Side-chain changes in a minibinder designed against mannose-6-phosphate isomerase

The starting design was a 74-residue, three-helix minibinder that rested its second and third helices and its C-terminal tail against mannose-6-phosphate isomerase from Pseudomonadota. All structures and outcomes described here were computed, and none was measured in the laboratory.

Target sequence: MLKNFLDAKKQTLAKSHDGTGEYDLFEIWKPADFSSNVDFIDRVVIPPKSSVGYHKHANNEEMYIVLEGQGEMKLNGKKVFIKKGDMILNQPFAEHGLVNNSDCVIDILVIQVSI

Starting binder sequence: MSREIEEFRREMDRRLDEIREIDRKDYDAMNRAMDEYRRKVERFAREHGDEEVDRAVLEKLREGREIVREYNRF

Co-folded model of the target and the binder:
Amino acid sequence: MLKNFLDAKKQTLAKSHDGTGEYDLFEIWKPADFSSNVDFIDRVVIPPKSSVGYHKHANNEEMYIVLEGQGEMKLNGKKVFIKKGDMILNQPFAEHGLVNNSDCVIDILVIQVSI
Amino acid sequence: MSREIEEFRREMDRRLDEIREIDRKDYDAMNRAMDEYRRKVERFAREHGDEEVDRAVLEKLREGREIVREYNRF
């Protein structure tokens, strides 16, 4: 199967994990697309002053790939600055959040695989 | 075998409905429930083995991952 994530339908949603503001979700690959344990591959665009609230994961690995922008994450209680080209791998049962405290959007690919 | 598969599907559907009723902010309860769901699907797969069972197992694994996508993405 061939997809271009620029063709994915935009959904504008609010308050990811009780975070602030809105974000744009582009669903690319869903569980039905995989025979393996991949849960999804999505693109997420986070405008200035929006956030993904701090939360805990299940028995899965989740990766962010920063395509554009910069922001601040909280990774297992520690603040970490992220920028374009960074890749963040969240281990099973990890906790994280993301705040866009910049003037530009954060554009990320998100990949999750259950174990 | 068809009867066992139908009973499996109905049981797993009931469990998915129960999981959907868990408070979305109660991450530990959600995580425990999803782990239990997955283990029950995998147990069924180990106890039964044929092509029809494999398809039903795959279906229920995918439906479980849809719940994870809804609650636990990002």

The binder's second helix lay along target H55 to A58, and its third helix crossed target P31 to F40. At the tail, binder R73 paired with acidic target residues, and F74 sat among target Y23, L25, V44 and V110. Each trial was made from, and compared with, the best design up to that point, called the baseline.

Trial 1. With R73I, the design was predicted to bind much more weakly. The tail arginine had formed salt bridges with target E27 and D42 and lain against F40. Isoleucine offers those acids no positive charge, which probably explains why the variant could not be placed reliably.

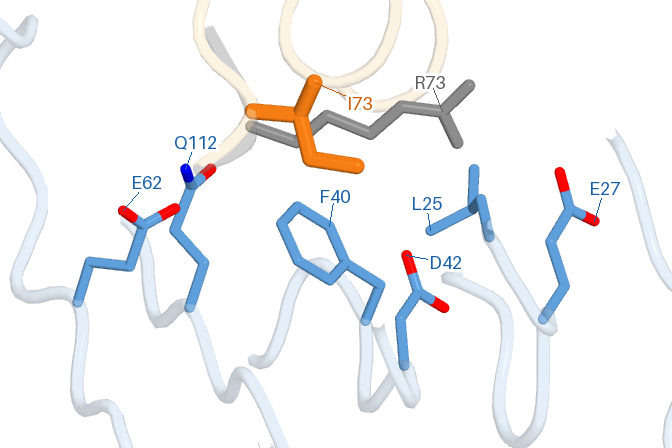
R73I with target L25, E27, F40 and D42; the old side chain is gray, the new one orange and the target residues blue. Throughout, dashed lines are the polar contacts of just the one model drawn; the description keeps to bonds found in a majority of the models.

Trial 2. Y27N, in the second helix, weakened predicted binding. The tyrosine had rested against target H55, whereas the variant's position was uncertain. A small polar amide may be a poor substitute for nonpolar surface here.

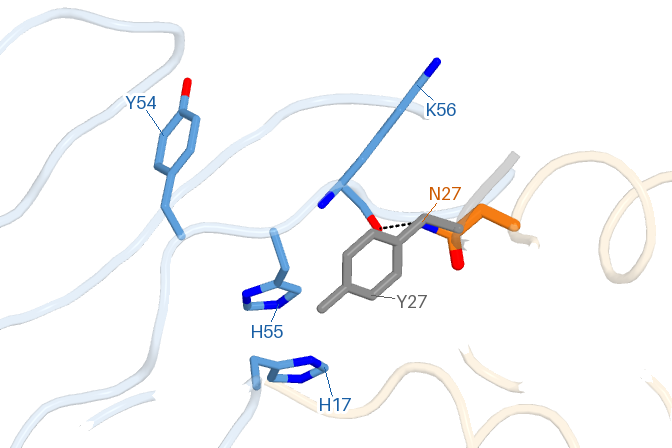
Y27N beside target H17, Y54, H55 and K56.

Trial 3. The combination of N31S, R65K and R73G was predicted to bind far more weakly. Binder N31 had hydrogen-bonded to the backbone of target H57. Binder R65 had paired with target D39 and bonded to the backbone of P31, F34, S36 and V38. Lysine keeps the charge but lacks arginine's spread of hydrogen-bond donors, and glycine cannot make the salt bridges of R73. No dependable arrangement emerged, and each change's share was unresolved.

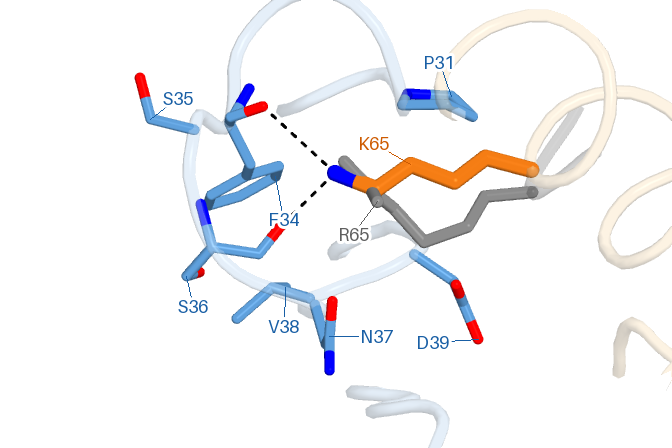
R65K with target P31 and F34 to D39.

Trial 4. Predicted binding was much weaker with V68I, Y71F and N72D, all in the third helix. Binder V68 and Y71 had only grazed the target, but N72 had hydrogen-bonded with target K56, H57, A58, N60 and Q112. An aspartate side chain cannot donate hydrogen bonds to backbone carbonyls, a possible reason that the variant found no clear seat.

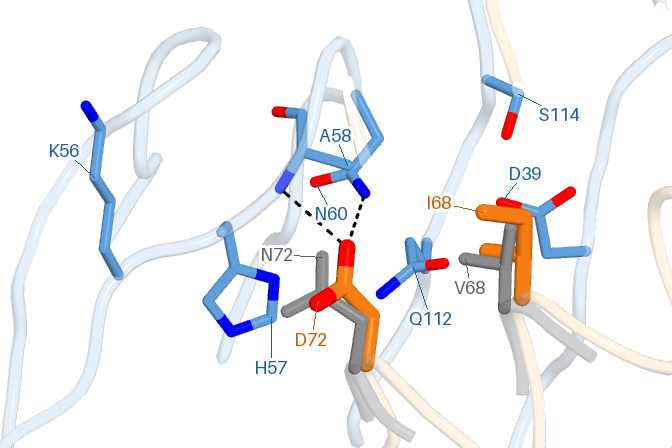
N72D and V68I near target D39, K56 to A58, N60 and Q112.

Trial 5. N31R, D35L, R38E and N72R together gave far weaker predicted binding. Long, charged arginines replaced both amides that had bonded near target H57. Binder R38, which had bonded to the backbone of target I115, reversed its charge, while D35 had merely brushed target N59. The new contacts were too uncertain to single out a cause.

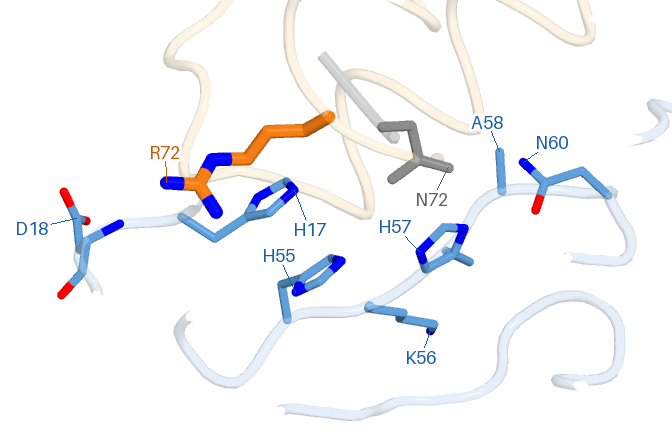
N72R, laid onto the earlier design's pose, near target H55 to A58 and N60.

Trial 6. A variant carrying D28Q, D35W, R69P and N72K was expected to bind much more weakly. It gave up the charges that had paired binder D28 with target K56 and binder R69 with target E27, along with the amide of N72. Proline may also have distorted the third helix, although no trustworthy structure was available to show this.

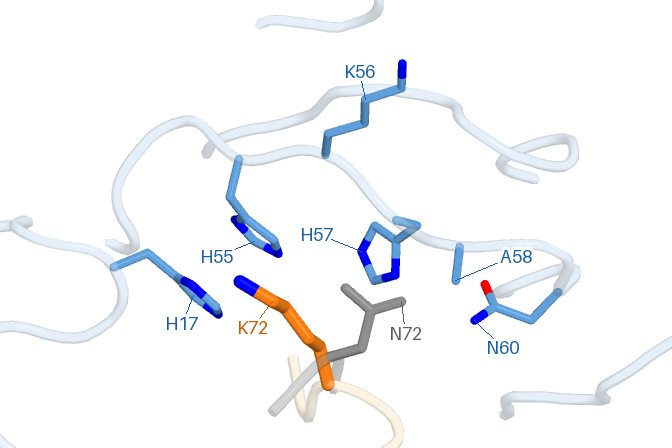
N72K with target H17, H55 to A58 and N60.

Trial 7. K25R left predicted binding about the same and was not kept. From this binder loop, either residue formed a salt bridge with target D18, suggesting that the shared charge mattered more than shape. Elsewhere, the backbone of binder F74 traded a hydrogen bond with target Y64 for one with H57.

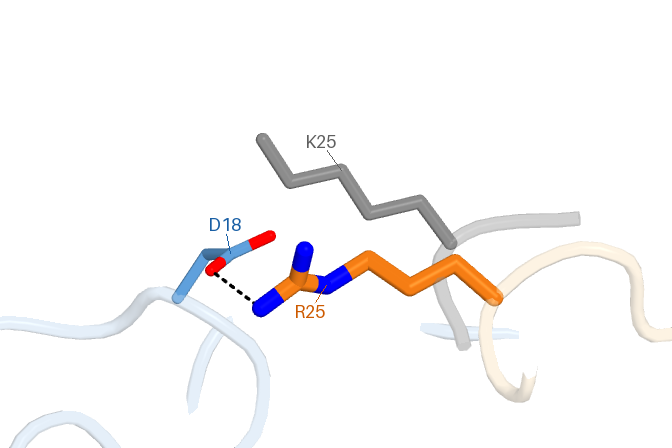
K25R and target D18.

Trial 8. With Y27V, R62Q and F74I, the design was predicted to bind more tightly and became the baseline. Binder V27 lay against target A58, where tyrosine had touched H55. Binder Q62 kept the contacts with target A32 and the F34 backbone, and added P31. Binder I74 exchanged target Y23, L25 and V44 for F40, V52 and Y64 while retaining V110. Its backbone still bonded to target E62, Y64 and H96, though no longer to H55. A branched aliphatic side chain may suit this largely nonpolar pocket, but no change was tested alone.

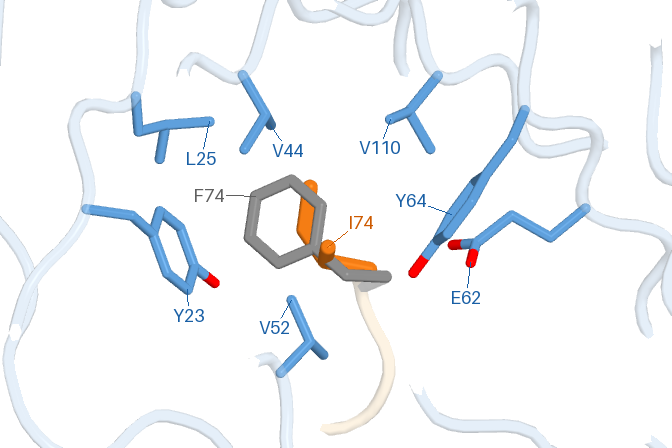
F74I among target Y23, L25, V44, V52, Y64 and V110.

Trial 9. E6R, D17E and N72Q made predicted binding weaker. The first two changes lay in the first helix, without lasting target contact. The longer Q72 kept a hydrogen bond to target A58 but lost those to K56, H57 and N60, and binder D28 lost its salt bridge with target K56. These losses may have contributed.

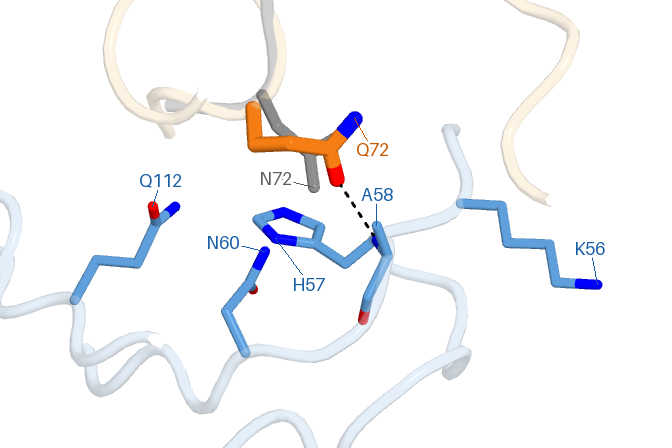
N72Q with target K56, H57, A58, N60 and Q112.

Trial 10. The L61S variant was predicted to bind more weakly. This third-helix leucine had made no persistent target contact, and serine only skimmed target N37. Second-helix contacts were both gained and lost, so the interface did not clearly explain the result. Leucine may have supported the binder's own fold.

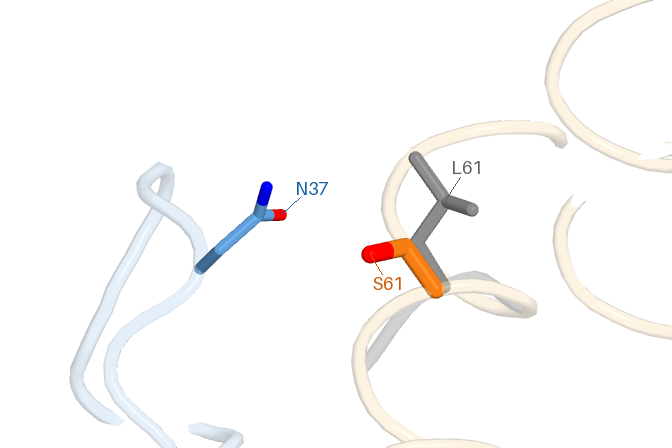
L61S near target N37.

Trial 11. Combining K25R, Q62F, E66K and I74F led to much weaker predicted binding. Binder Q62 and E66 had both rested on target P31, and their replacements introduced a bulky ring and a reversed charge there. The complex could not be modelled with confidence. Because R25 and F74 had been tolerated together in trial 7, the changes near target P31 were the likelier cause.

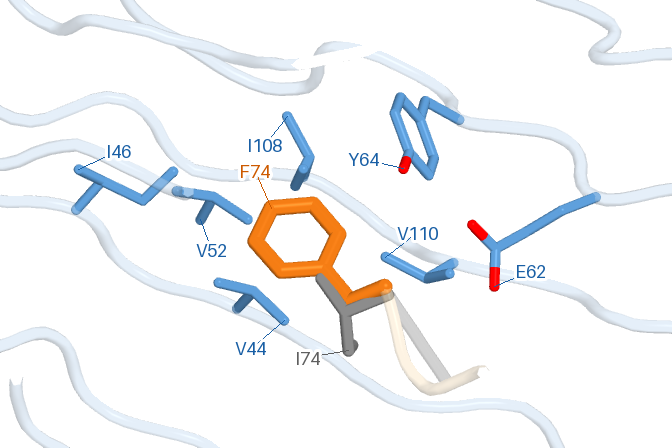
I74F among target V44, V52, E62, Y64 and V110.

Trial 12. With R65N, N72Y and R73Y, binding was computed to be far weaker. The changes removed the arginines that had paired with target D39 and E27, and put a large ring where N72 had bonded to the target backbone. Any of these could have left the binder without a settled position.

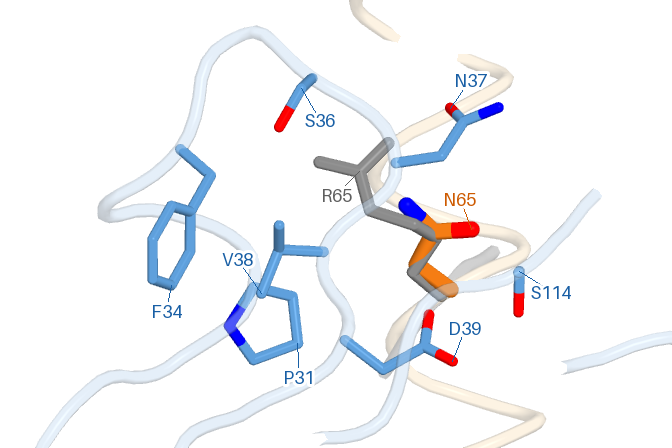
R65N with target P31, F34 and S36 to D39.

Trial 13. N31L, R38L, Q62E and R73H greatly weakened predicted binding. Leucine could not reproduce the bond from binder N31 to the backbone of target N59, while R38 had hardly reached the target in this baseline. Binder E62 added a negative charge near target P31 and A32. Histidine, short and mostly neutral, probably could not sustain the salt bridge with target E27, although the variant's contacts remained undetermined.

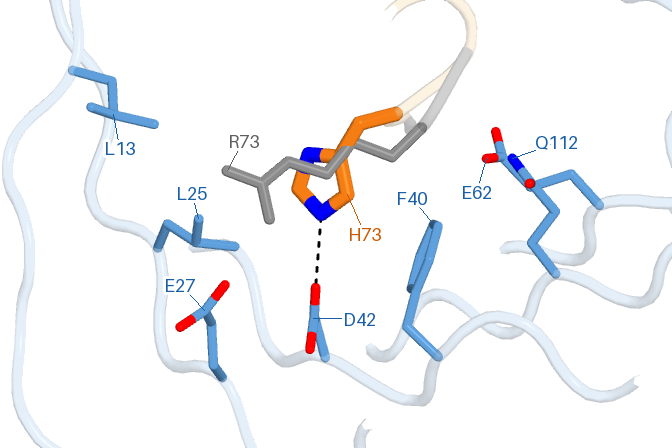
R73H near target L25, E27, F40 and D42.

Trial 14. R65L alone gave a design predicted to bind much more weakly. A leucine side chain can neither pair with target D39 nor donate hydrogen bonds to the backbone of P31, F34, S36 and V38. No convincing placement remained, suggesting that this polar network anchored the third helix.

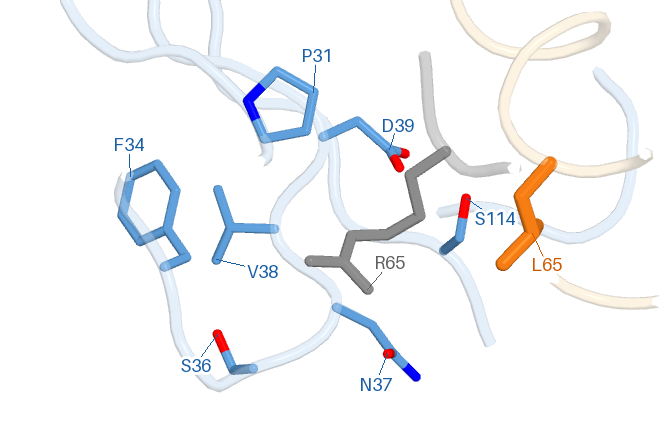
R65L beside target P31, F34 and S36 to D39.

Trial 15. Predicted binding became far weaker with K25M, D28N, Q62R and E66D. The first two changes neutralized the binder's partners for target D18 and K56. Q62R restored the starting residue, and E66D shortened a side chain that had touched target P31. Losing both ion pairs was a plausible cause, but the variant's structure was too doubtful to confirm it.

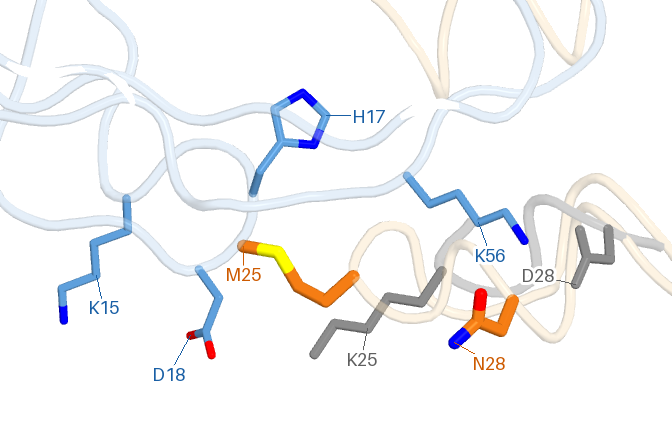
K25M and D28N with target K15, H17, D18 and K56.

Trial 16. The N31A variant was predicted to bind more tightly and was carried forward as the baseline. Asparagine had touched target A58 and bonded to the N59 backbone, whereas alanine rested against target F93. Binder V27 also gained contact with target K56 and H57. The smaller, helix-favoring residue may have let the second helix settle closer.

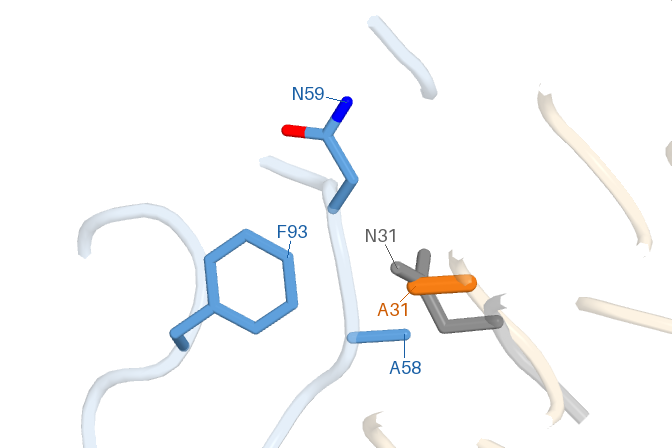
N31A with target A58, N59 and F93.

Trial 17. R24E, D28E and N72Q resulted in weaker predicted binding. Binder position 24, in a loop, had no stable target contact with either residue. Binder E28 lay against target F93 instead of pairing with K56. Binder Q72 lost the bond to the target K56 backbone but kept those to A58 and N60. The looser hold on K56 accompanied the decline without establishing its cause.

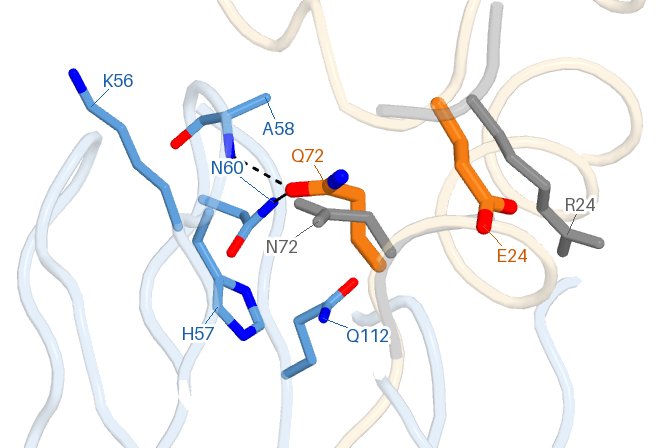
N72Q and R24E, shown with target K56 to A58, N60 and Q112.

Trial 18. With M30L, D35S, H48N and N72Q, the design was predicted to bind more tightly, and all four changes were kept. Binder L30 just reached target A58, S35 remained marginal at target N59, and N48 made no lasting contact. Binder Q72 bonded to target A58, N60 and Q112, and the I74 backbone gained a bond to target H55. Binder D28 again lost its salt bridge with target K56, so that loss alone was unlikely to explain trials 9 and 17. N72Q also featured in both, which pointed to its companions here, although their sparse contacts did not explain the gain.

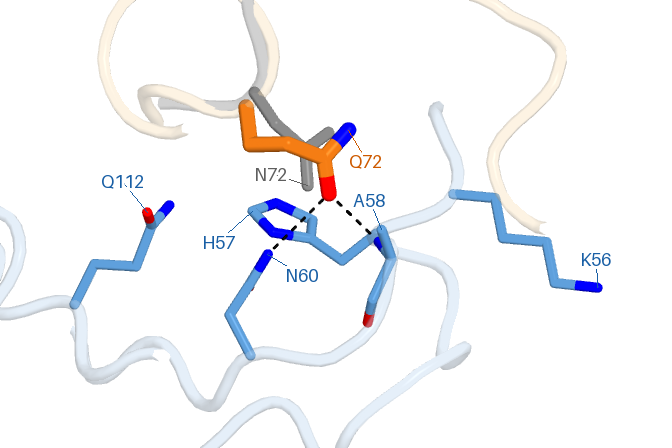
N72Q beside target K56, H57, A58, N60 and Q112.

The design from trial 18 was the best overall. It carried Y27V, M30L, N31A, D35S, H48N, R62Q, N72Q and F74I, had a confidently modelled interface, and was predicted to bind far more tightly than the starting design.

Final binder sequence: MSREIEEFRREMDRRLDEIREIDRKDVDALARAMSEYRRKVERFARENGDEEVDRAVLEKLQEGREIVREYQRI

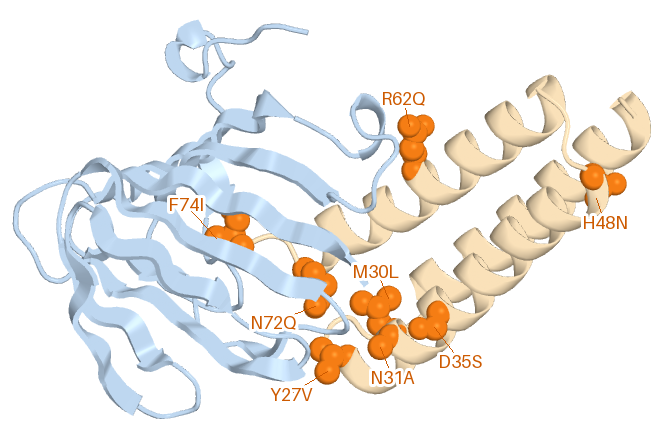
The final complex, with the target pale blue, the binder pale orange and side chains that differ from the start as orange spheres.

Against this target, the predictions most clearly favored arginine at binder position 65, engaging target D39 and the nearby backbone, and at position 73, pairing with target E27 alongside binder R69. They favored a nonpolar residue at 74, isoleucine in the best design, with its backbone bonded to target E62, Y64 and H96. Compact nonpolar residues suited binder positions 27 and 31, facing target K56 to N59 and F93. Either lysine or arginine served at binder position 25, and glutamine fitted at 62. At 72, only asparagine and glutamine appeared in well-defined complexes, although that position was never changed alone. The predictions argued against aliphatic replacements for binder R65 or R73, asparagine at 27, and serine in place of L61, even though that leucine made no lasting contact with the target.